Biochemist: The target is acylphosphatase from Pseudomonadota: MAKICLHVRVIGRVQGVWFRRFTQQQAEAHGVVGWVRNLADGSVEALLCGEEINVHHVEAWLNQGPELATVAEVIAEPRDWDESYTGFEIRDDAGN

The starting nanobody, numbered sequentially along its chain, is: QVQLVESGGGLVQPGGSLRLSCAASGRVSELFSIMNMAWFRQAPGQGLEAVATILADDGIAYYADSVKGRFTISRDNSKNTLYLQMNSLRAEDTAVYYCAAEDRRGSGSDYWGQGTLVTVSS

Backbone model:
């Protein structure tokens, strides 16, 4: 199984609904590492790293999001595997 | 250190009403007007369920389908207090209710209360 990283941008009504906390929960449940954060434009940004099948499980969940979210689009870009991550963290927002 | 404290829970009959309060202190109270806030609940043996959220920017509220039309979230910035008015209560509303605040501009931290128990039973 290949290990990959996937950079994602989640667009919609995705802030104020605890999107970051539920993303962390999904990542931890699938052994995916990386991070998630809010961006100033109202979107959510994440890096998902792990076994390819598990990364895609989390990506698929991002298209739904938590119950109170409305996800309009998930933009995903592959990245090379990066072994520097050991857990899944919620990062500070840009400009925080 | 506790910065959100829920109150107003208790035992109530089906069809009854309760009003939950969540008093903010510390950093949450200092930034109350710019915090997104929410109520979550957890029934015994169940996962955490979002009930309602109220956004700081526009004060617009969003509700889980299971509570729409029965629950109203509101906030009073002058008292640094979040409310949940619960009407037409049902047995399935039995849960521990948690107040939460999200620091939309800070370190990505969120704040959670300790919870207040609501029991809907004859």
């Amino acid at each position: 199984m290949a290990k990959i990283c996937l950079h994602v941008r989640v667009i919609g009504r995705v802030q104020g609904v605890w999107f970051r906390r539920f993303t962390q929960q999904q990542a931890e449940a699938h052994g995916v590492v990386g991070w998630v954060r809010n961006l100033a434009d109202g979107s959510v940004e994440a890096l998902l790293c792990g076994e390819e099948i598990n990364v895609h499980h989390v990506e698929a969940w991002l298209n739904q999001g938590p119950e109170l979210a409305t996800v309009a689009e998930v933009i995903a870009e592959p990245r090379d595997w990066d072994e520097s991550y050991t857990g899944f963290e919620i990062r500070d927002d840009a400009g925080n | 250190q506790v910065q959100l404290v829920e109150s107003g829970g208790g035992l109530v009959q089906p069809g009854g009403s309760l009003r939950l309060s969540c008093a903010a202190s510390g950093r949450v109270s200092e930034l109350f007007s710019i915090m997104n806030m929410a109520w979550f609940r957890q029934a015994p043996g169940q996962g955490l369920e979002a009930v309602a959220t109220i956004l700081a920017d526009d004060g617009i509220a969003y509700y889980a389908d299971s509570v729409k039309g029965r629950f109203t979230i509101s906030r009073d910035n002058s008292k640094n207090t979040l409310y949940l008015q619960m009407n037409s209560l049902r047995a399935e509303d039995t849960a521990v209710y948690y107040c939460a605040a999200e620091d939309r501009r800070g370190s990505g931290s969120d704040y959670w209360g300790q919870g207040t128990l609501v029991t809907v039973s004859s």

Structural biologist: Every structure and every effect on binding described here is computed, not measured.

Biochemist: What does E102L + R105Y do in the nanobody's CDR3?

Structural biologist: It is predicted to be deleterious. In the starting design, E102 lies against the target's W18 and forms a salt bridge with its R20, while R105 only grazes target D93. Leucine cannot keep that charge pair, which may explain the loss, but the variant has no reliable pose to inspect.

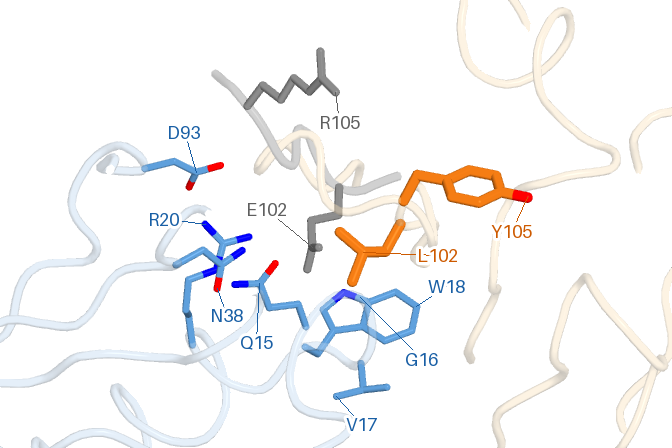
E102L + R105Y near target W18, R20 and D93, with old side chains gray, new ones orange and target residues blue. The close-ups each come from a single predicted structure, whose polar contacts are dashed; the description keeps to bonds found in a majority of the models.

Biochemist: And I34L + G108S + D110E?

Structural biologist: That is predicted to be neutral, so the start remains the working design. In CDR3, S108 settles against target I90, R91 and D92 and hydrogen-bonds to D92, where glycine offered little contact. E110 still touches target W18 and R21 but loses aspartate's hydrogen bond and salt bridge to them. Gains and losses may cancel. Position 34, in CDR1, has no steady contact either way.

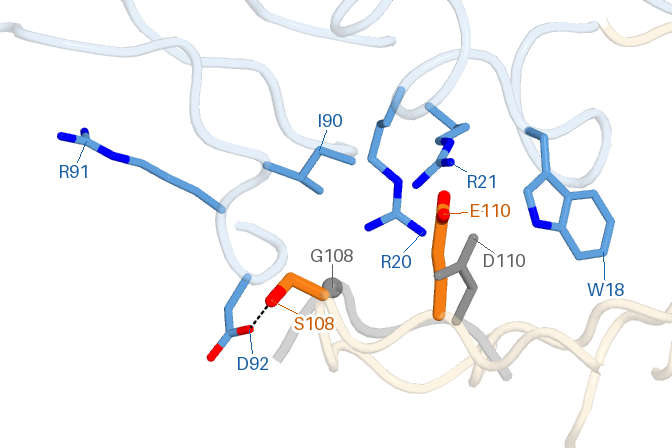
G108S + D110E with target W18, R21, I90, R91 and D92.

Biochemist: What about E102D + R104S + D110E?

Structural biologist: It scores below the working design and cannot be placed with confidence. Both acidic positions keep their charge, so side-chain length may matter for meeting target R20 and R21. The removal of R104, which brushed target D93, could also contribute.

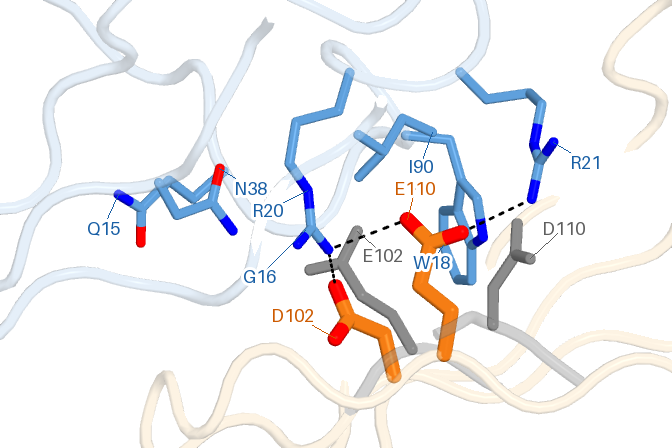
E102D + D110E with target W18, R20 and R21.

Biochemist: How does E102R + R104S fare?

Structural biologist: Predicted affinity decreases. The acid paired with target R20 becomes another arginine, so repulsion is plausible, although no trustworthy pose confirms it.

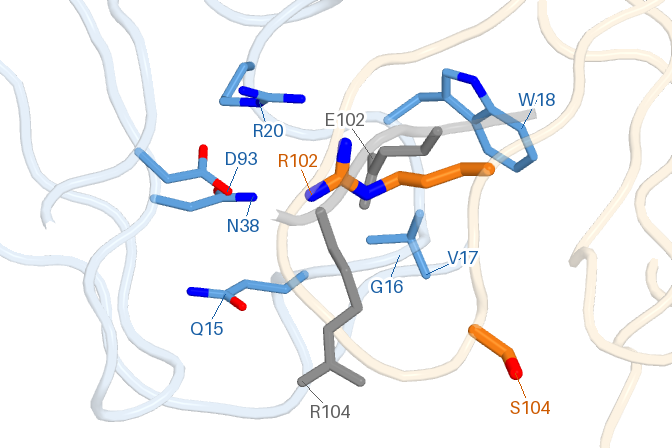
E102R + R104S beside target W18, R20 and D93.

Biochemist: What happens with G108Y + S109A?

Structural biologist: The modelled interface improves, and this becomes the working design. Y108 rests against target R20 and I90, which glycine hardly reached, and the binder's S107 gains a hydrogen bond to target D92. An aromatic ring suits both isoleucine and the long stem of arginine. Position 109 makes no steady contact before or after, but the two swaps are not separated here.

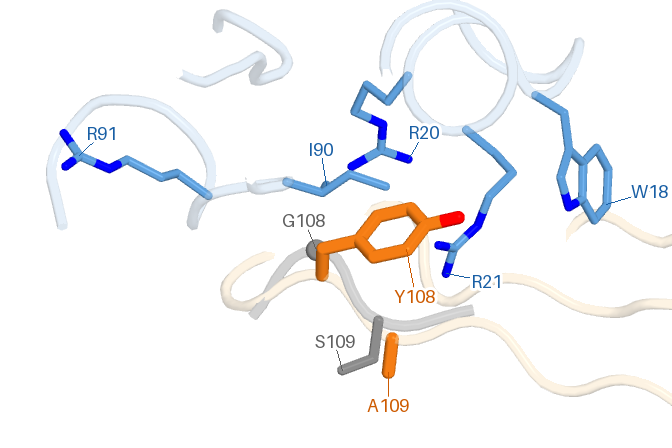
G108Y + S109A with target R20, R21 and I90.

Biochemist: From there, what does D103K + Y108G + D110E do?

Structural biologist: It is predicted to be harmful. K103 gains a backbone hydrogen bond to target R20, and E110 keeps the salt bridge to target R21 while hydrogen-bonding to W18. However, the tyrosine's packing disappears, as does the bond from binder S107 to target D92. Those losses seem to outweigh the new polar contacts.

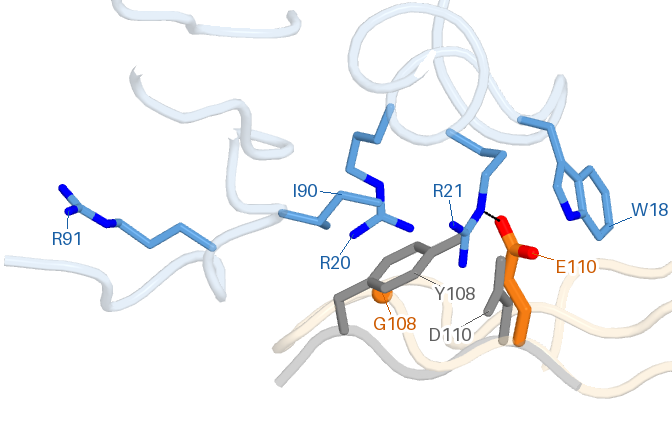
D110E + Y108G with target W18, R20, R21 and I90.

Biochemist: And E102S + G106F?

Structural biologist: Predicted affinity decreases sharply, with no dependable pose. Serine is short and uncharged, so it cannot replace glutamate's salt bridge to target R20. Phenylalanine also adds bulk where the CDR3 glycine skimmed target D92 and N96. Either could be responsible.

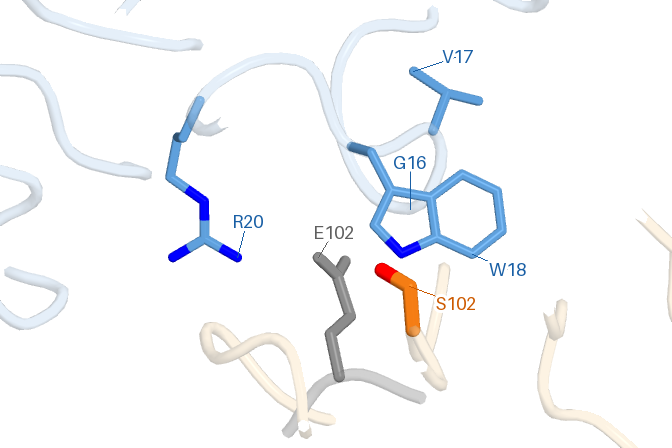
E102S beside target G16, V17, W18 and R20.

Biochemist: What about N36D + E102F + R104S?

Structural biologist: This variant scores far below the working design, and its placement is uncertain. N36 in CDR1 had only light contact with target G16 and W18, as did R104 with target D93. The most substantial contacts at stake are again those of binder E102, whose charge a phenyl ring cannot supply.

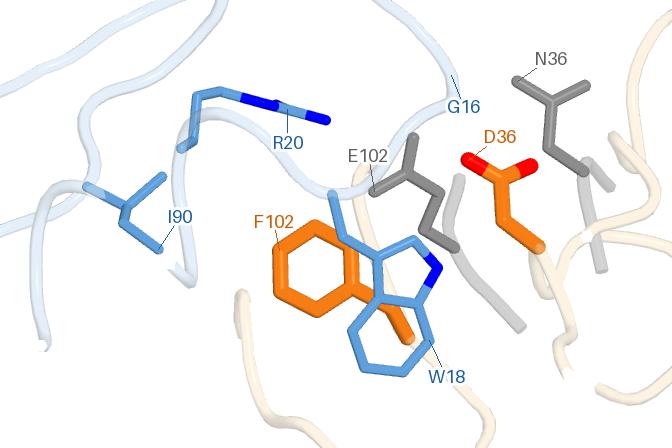
E102F + N36D with target G16, W18 and R20.

Biochemist: How does M37F + D103W + D110Y come out?

Structural biologist: It is predicted to be strongly deleterious. Tyrosine removes the acid that paired with target R21. Large rings also replace CDR1's M37, which grazed target W18, and D103, which had no steady contact. Lost charge and crowding are both possible, but there is no convincing pose to distinguish them.

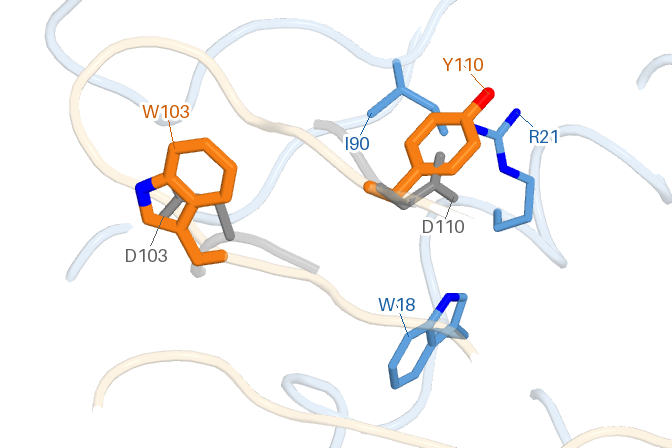
D110Y + D103W laid onto the earlier design's pose, with target W18, R21 and I90.

Biochemist: And A101Y + Y108L + D110R?

Structural biologist: The modelled interface deteriorates badly, leaving no reliable arrangement. R110 puts a positive charge where aspartate met target R21, and leucine replaces the ring that covered target R20 and I90. Tyrosine also enlarges an alanine at the edge of target W18. Any of these might hurt.

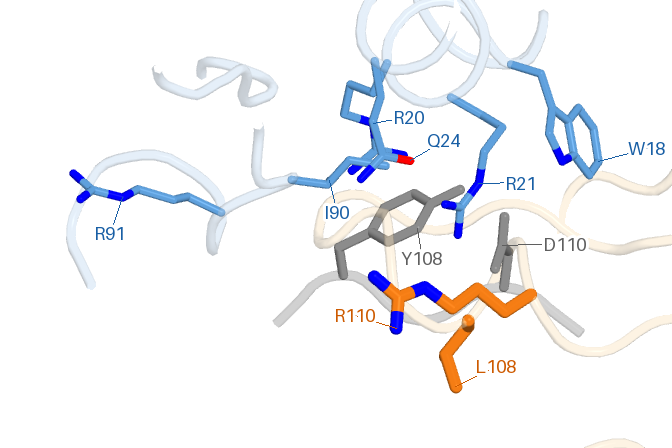
Y108L + D110R laid onto the earlier design's pose, with target R20, R21 and I90.

Biochemist: What does L55N + D103S + S107V do?

Structural biologist: Predicted affinity increases greatly, making this the working design. S103 forms a backbone hydrogen bond to target R20 that aspartate lacked. The binder's E102 gains a hydrogen bond to the backbone of target W18, and its N36 closes against target G16. Meanwhile N55, in CDR2, loosens leucine's contact with that glycine, and V107 gives up the hydrogen bond to target D92. CDR3 may sit better overall, but no single swap can take the credit.

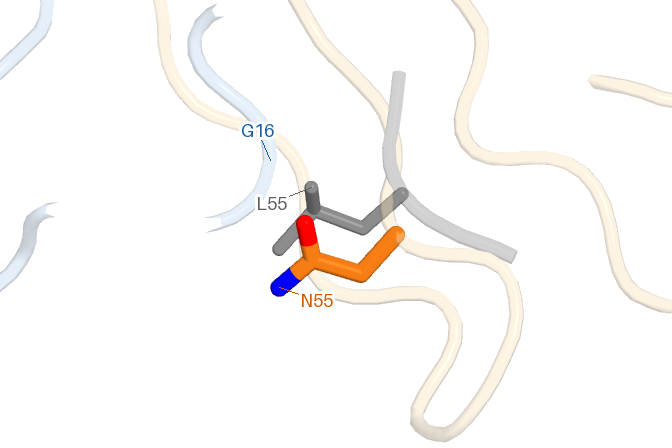
L55N beside target G16.

Biochemist: What about A100W + R105N?

Structural biologist: That is predicted to be very harmful, and no credible pose emerges. A100 sits directly against target W18, so there is probably no room for a second tryptophan. Asparagine also shortens the side chain that now leans on target D93.

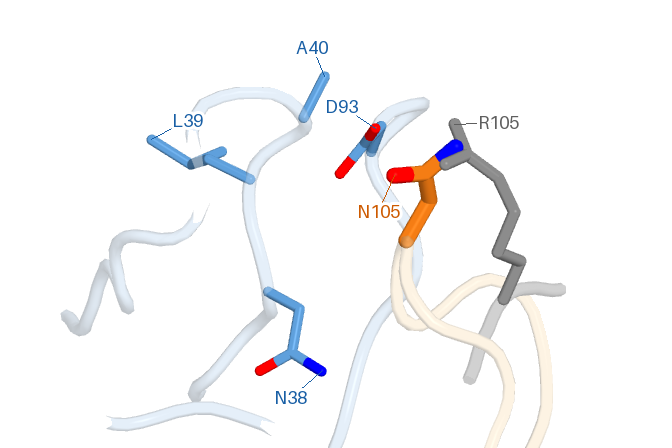
R105N with target N38, L39, A40 and D93.

Biochemist: And A56V + A61T, in CDR2?

Structural biologist: It scores below the working design. Neither position contacts the target steadily, before or after. Yet binder N36 loses its packing against target G16, and E102 its hydrogen bond to the backbone of target W18. The branched side chains may shift the loops indirectly.

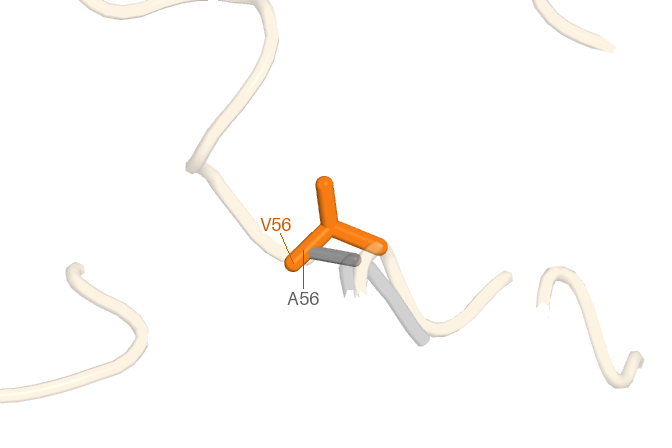
A56V, with no target residue close enough to draw.

Biochemist: How about M35S + D58N?

Structural biologist: The modelled interface deteriorates. These CDR1 and CDR2 positions have no steady target contact in either form, but the same N36 and E102 contacts vanish, along with the backbone bond from binder S103 to target R20. The original residues may help support the binding loops.

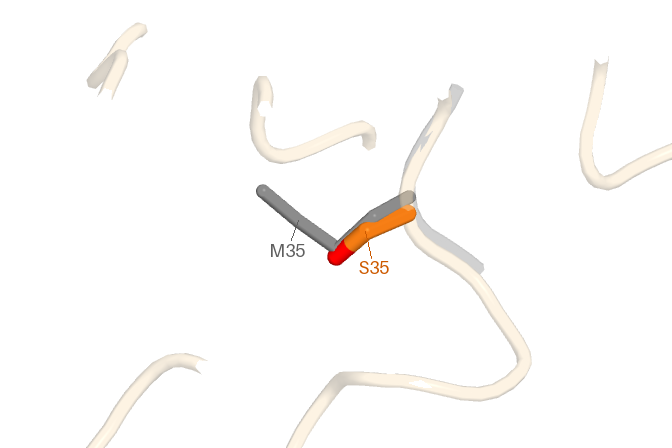
M35S, with no target residue within drawing range.

Biochemist: What comes of D57G + Y108G?

Structural biologist: Predicted affinity decreases steeply, and the pose becomes uncertain. D57 in CDR2 had no steady target contact, whereas Y108 lay across target R20, R21 and I90. Losing the ring is the more obvious explanation.

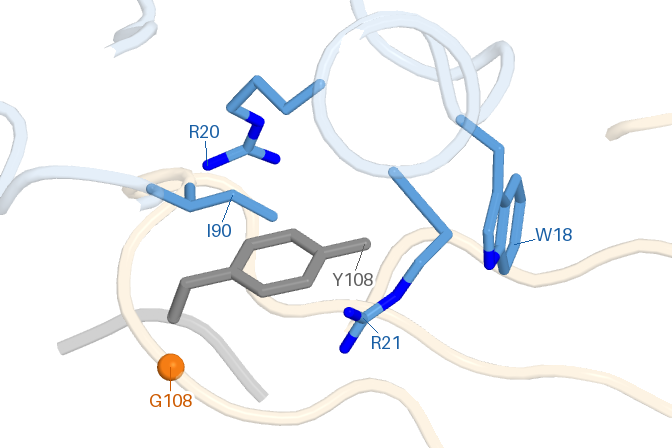
Y108G laid onto the earlier design's pose, with target W18, R20, R21 and I90.

Biochemist: And V28E + D57G?

Structural biologist: This pair is predicted to be harmless, and the working design stays as it is. Neither position 28, in CDR1, nor position 57 engages the target before or after. That tolerance strengthens the suspicion against Y108G in the previous variant.

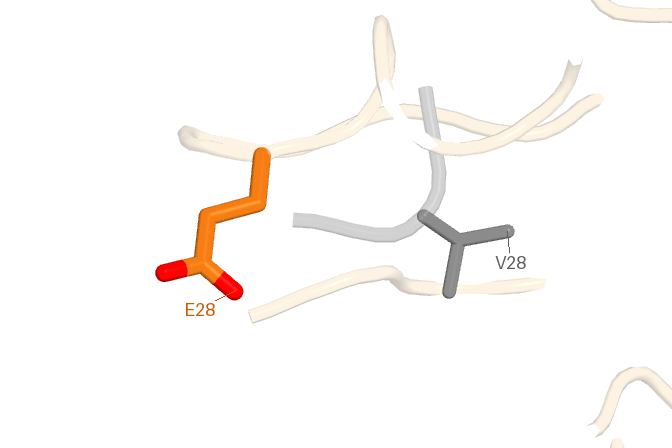
V28E, with the old binder laid onto the new pose and no target residue close enough to draw.

Biochemist: What does D58N + Y108G do?

Structural biologist: It scores far below the working design. G108 only brushes target R20 and I90 and no longer reaches R21, while position 58 still has no steady contact. This again suggests that the ring's broad surface matters.

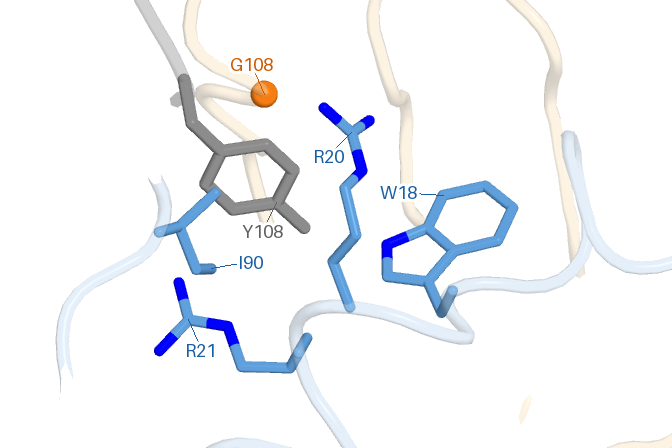
Y108G with target W18, R20, R21 and I90.

Biochemist: What about E102W + S103R?

Structural biologist: It is predicted to be severely deleterious, with no dependable placement. Tryptophan removes the carboxylate that bonded to both target R20 and the backbone of target W18. Arginine adds positive charge where S103 made a backbone bond to that same R20. Both seem poorly matched to a basic patch.

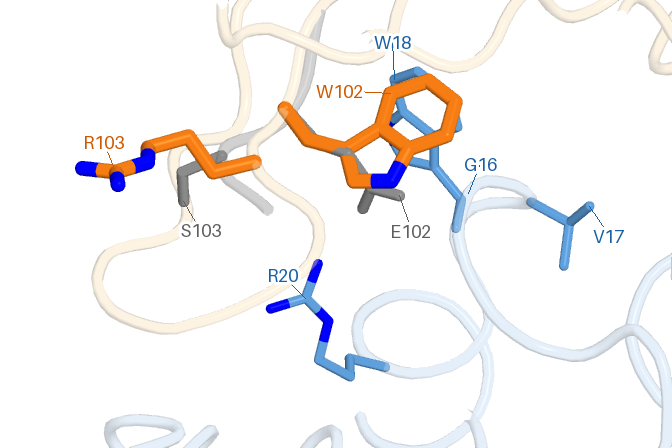
E102W + S103R laid onto the earlier design's pose, with target G16, V17, W18 and R20.

Biochemist: And A56V + D57G + A61T?

Structural biologist: The modelled interface deteriorates greatly. None of these positions contacts the target steadily. Binder T53 gains packing against target W18, but N36 loses its packing on target G16, and E102 its bond to the W18 backbone. The drop exceeds that of A56V + A61T, so glycine at 57 appears costly in this setting, though the contacts do not explain the size.

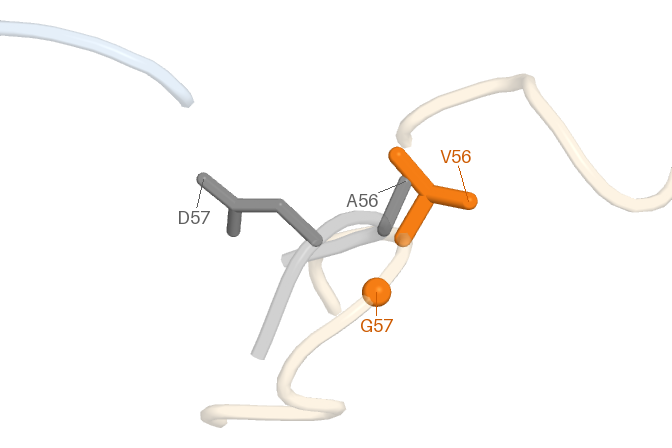
A56V + D57G, with no target residue near enough to show.

Biochemist: Which design is best overall?

Structural biologist: The one carrying L55N + D103S + S107V + G108Y + S109A. It scores far above the start, and its interface is predicted with moderate confidence: QVQLVESGGGLVQPGGSLRLSCAASGRVSELFSIMNMAWFRQAPGQGLEAVATINADDGIAYYADSVKGRFTISRDNSKNTLYLQMNSLRAEDTAVYYCAAESRRGVYADYWGQGTLVTVSS

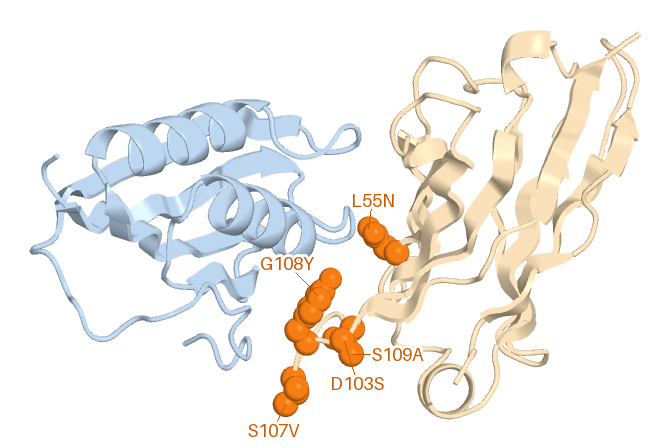
The whole final complex, with the target pale blue, the binder pale orange and side chains that differ from the start as orange spheres.

Biochemist: So what does this target want from a binder?

Structural biologist: The predictions favor surrounding target W18 with the binder's small A38 and A100 and aromatic F40 and W112. Alongside, binder A50 and T53 meet target L68, N36 meets target G16, Y62 meets target R13, and R105 and G106 meet target D93.

For the target's R20 and R21, they favor glutamate at binder position 102 and an acid at 110, with aspartate the safer choice. They also favor a backbone hydrogen bond from 103, here serine, and a tyrosine at 108 spanning both arginines and target I90.

They disfavor replacing the binder's E102, removing the charge at 110 or the ring at 108, and adding bulk at 100. Even loop swaps away from the interface can be costly. Because the swaps come in groups, each preference for a single position remains an inference.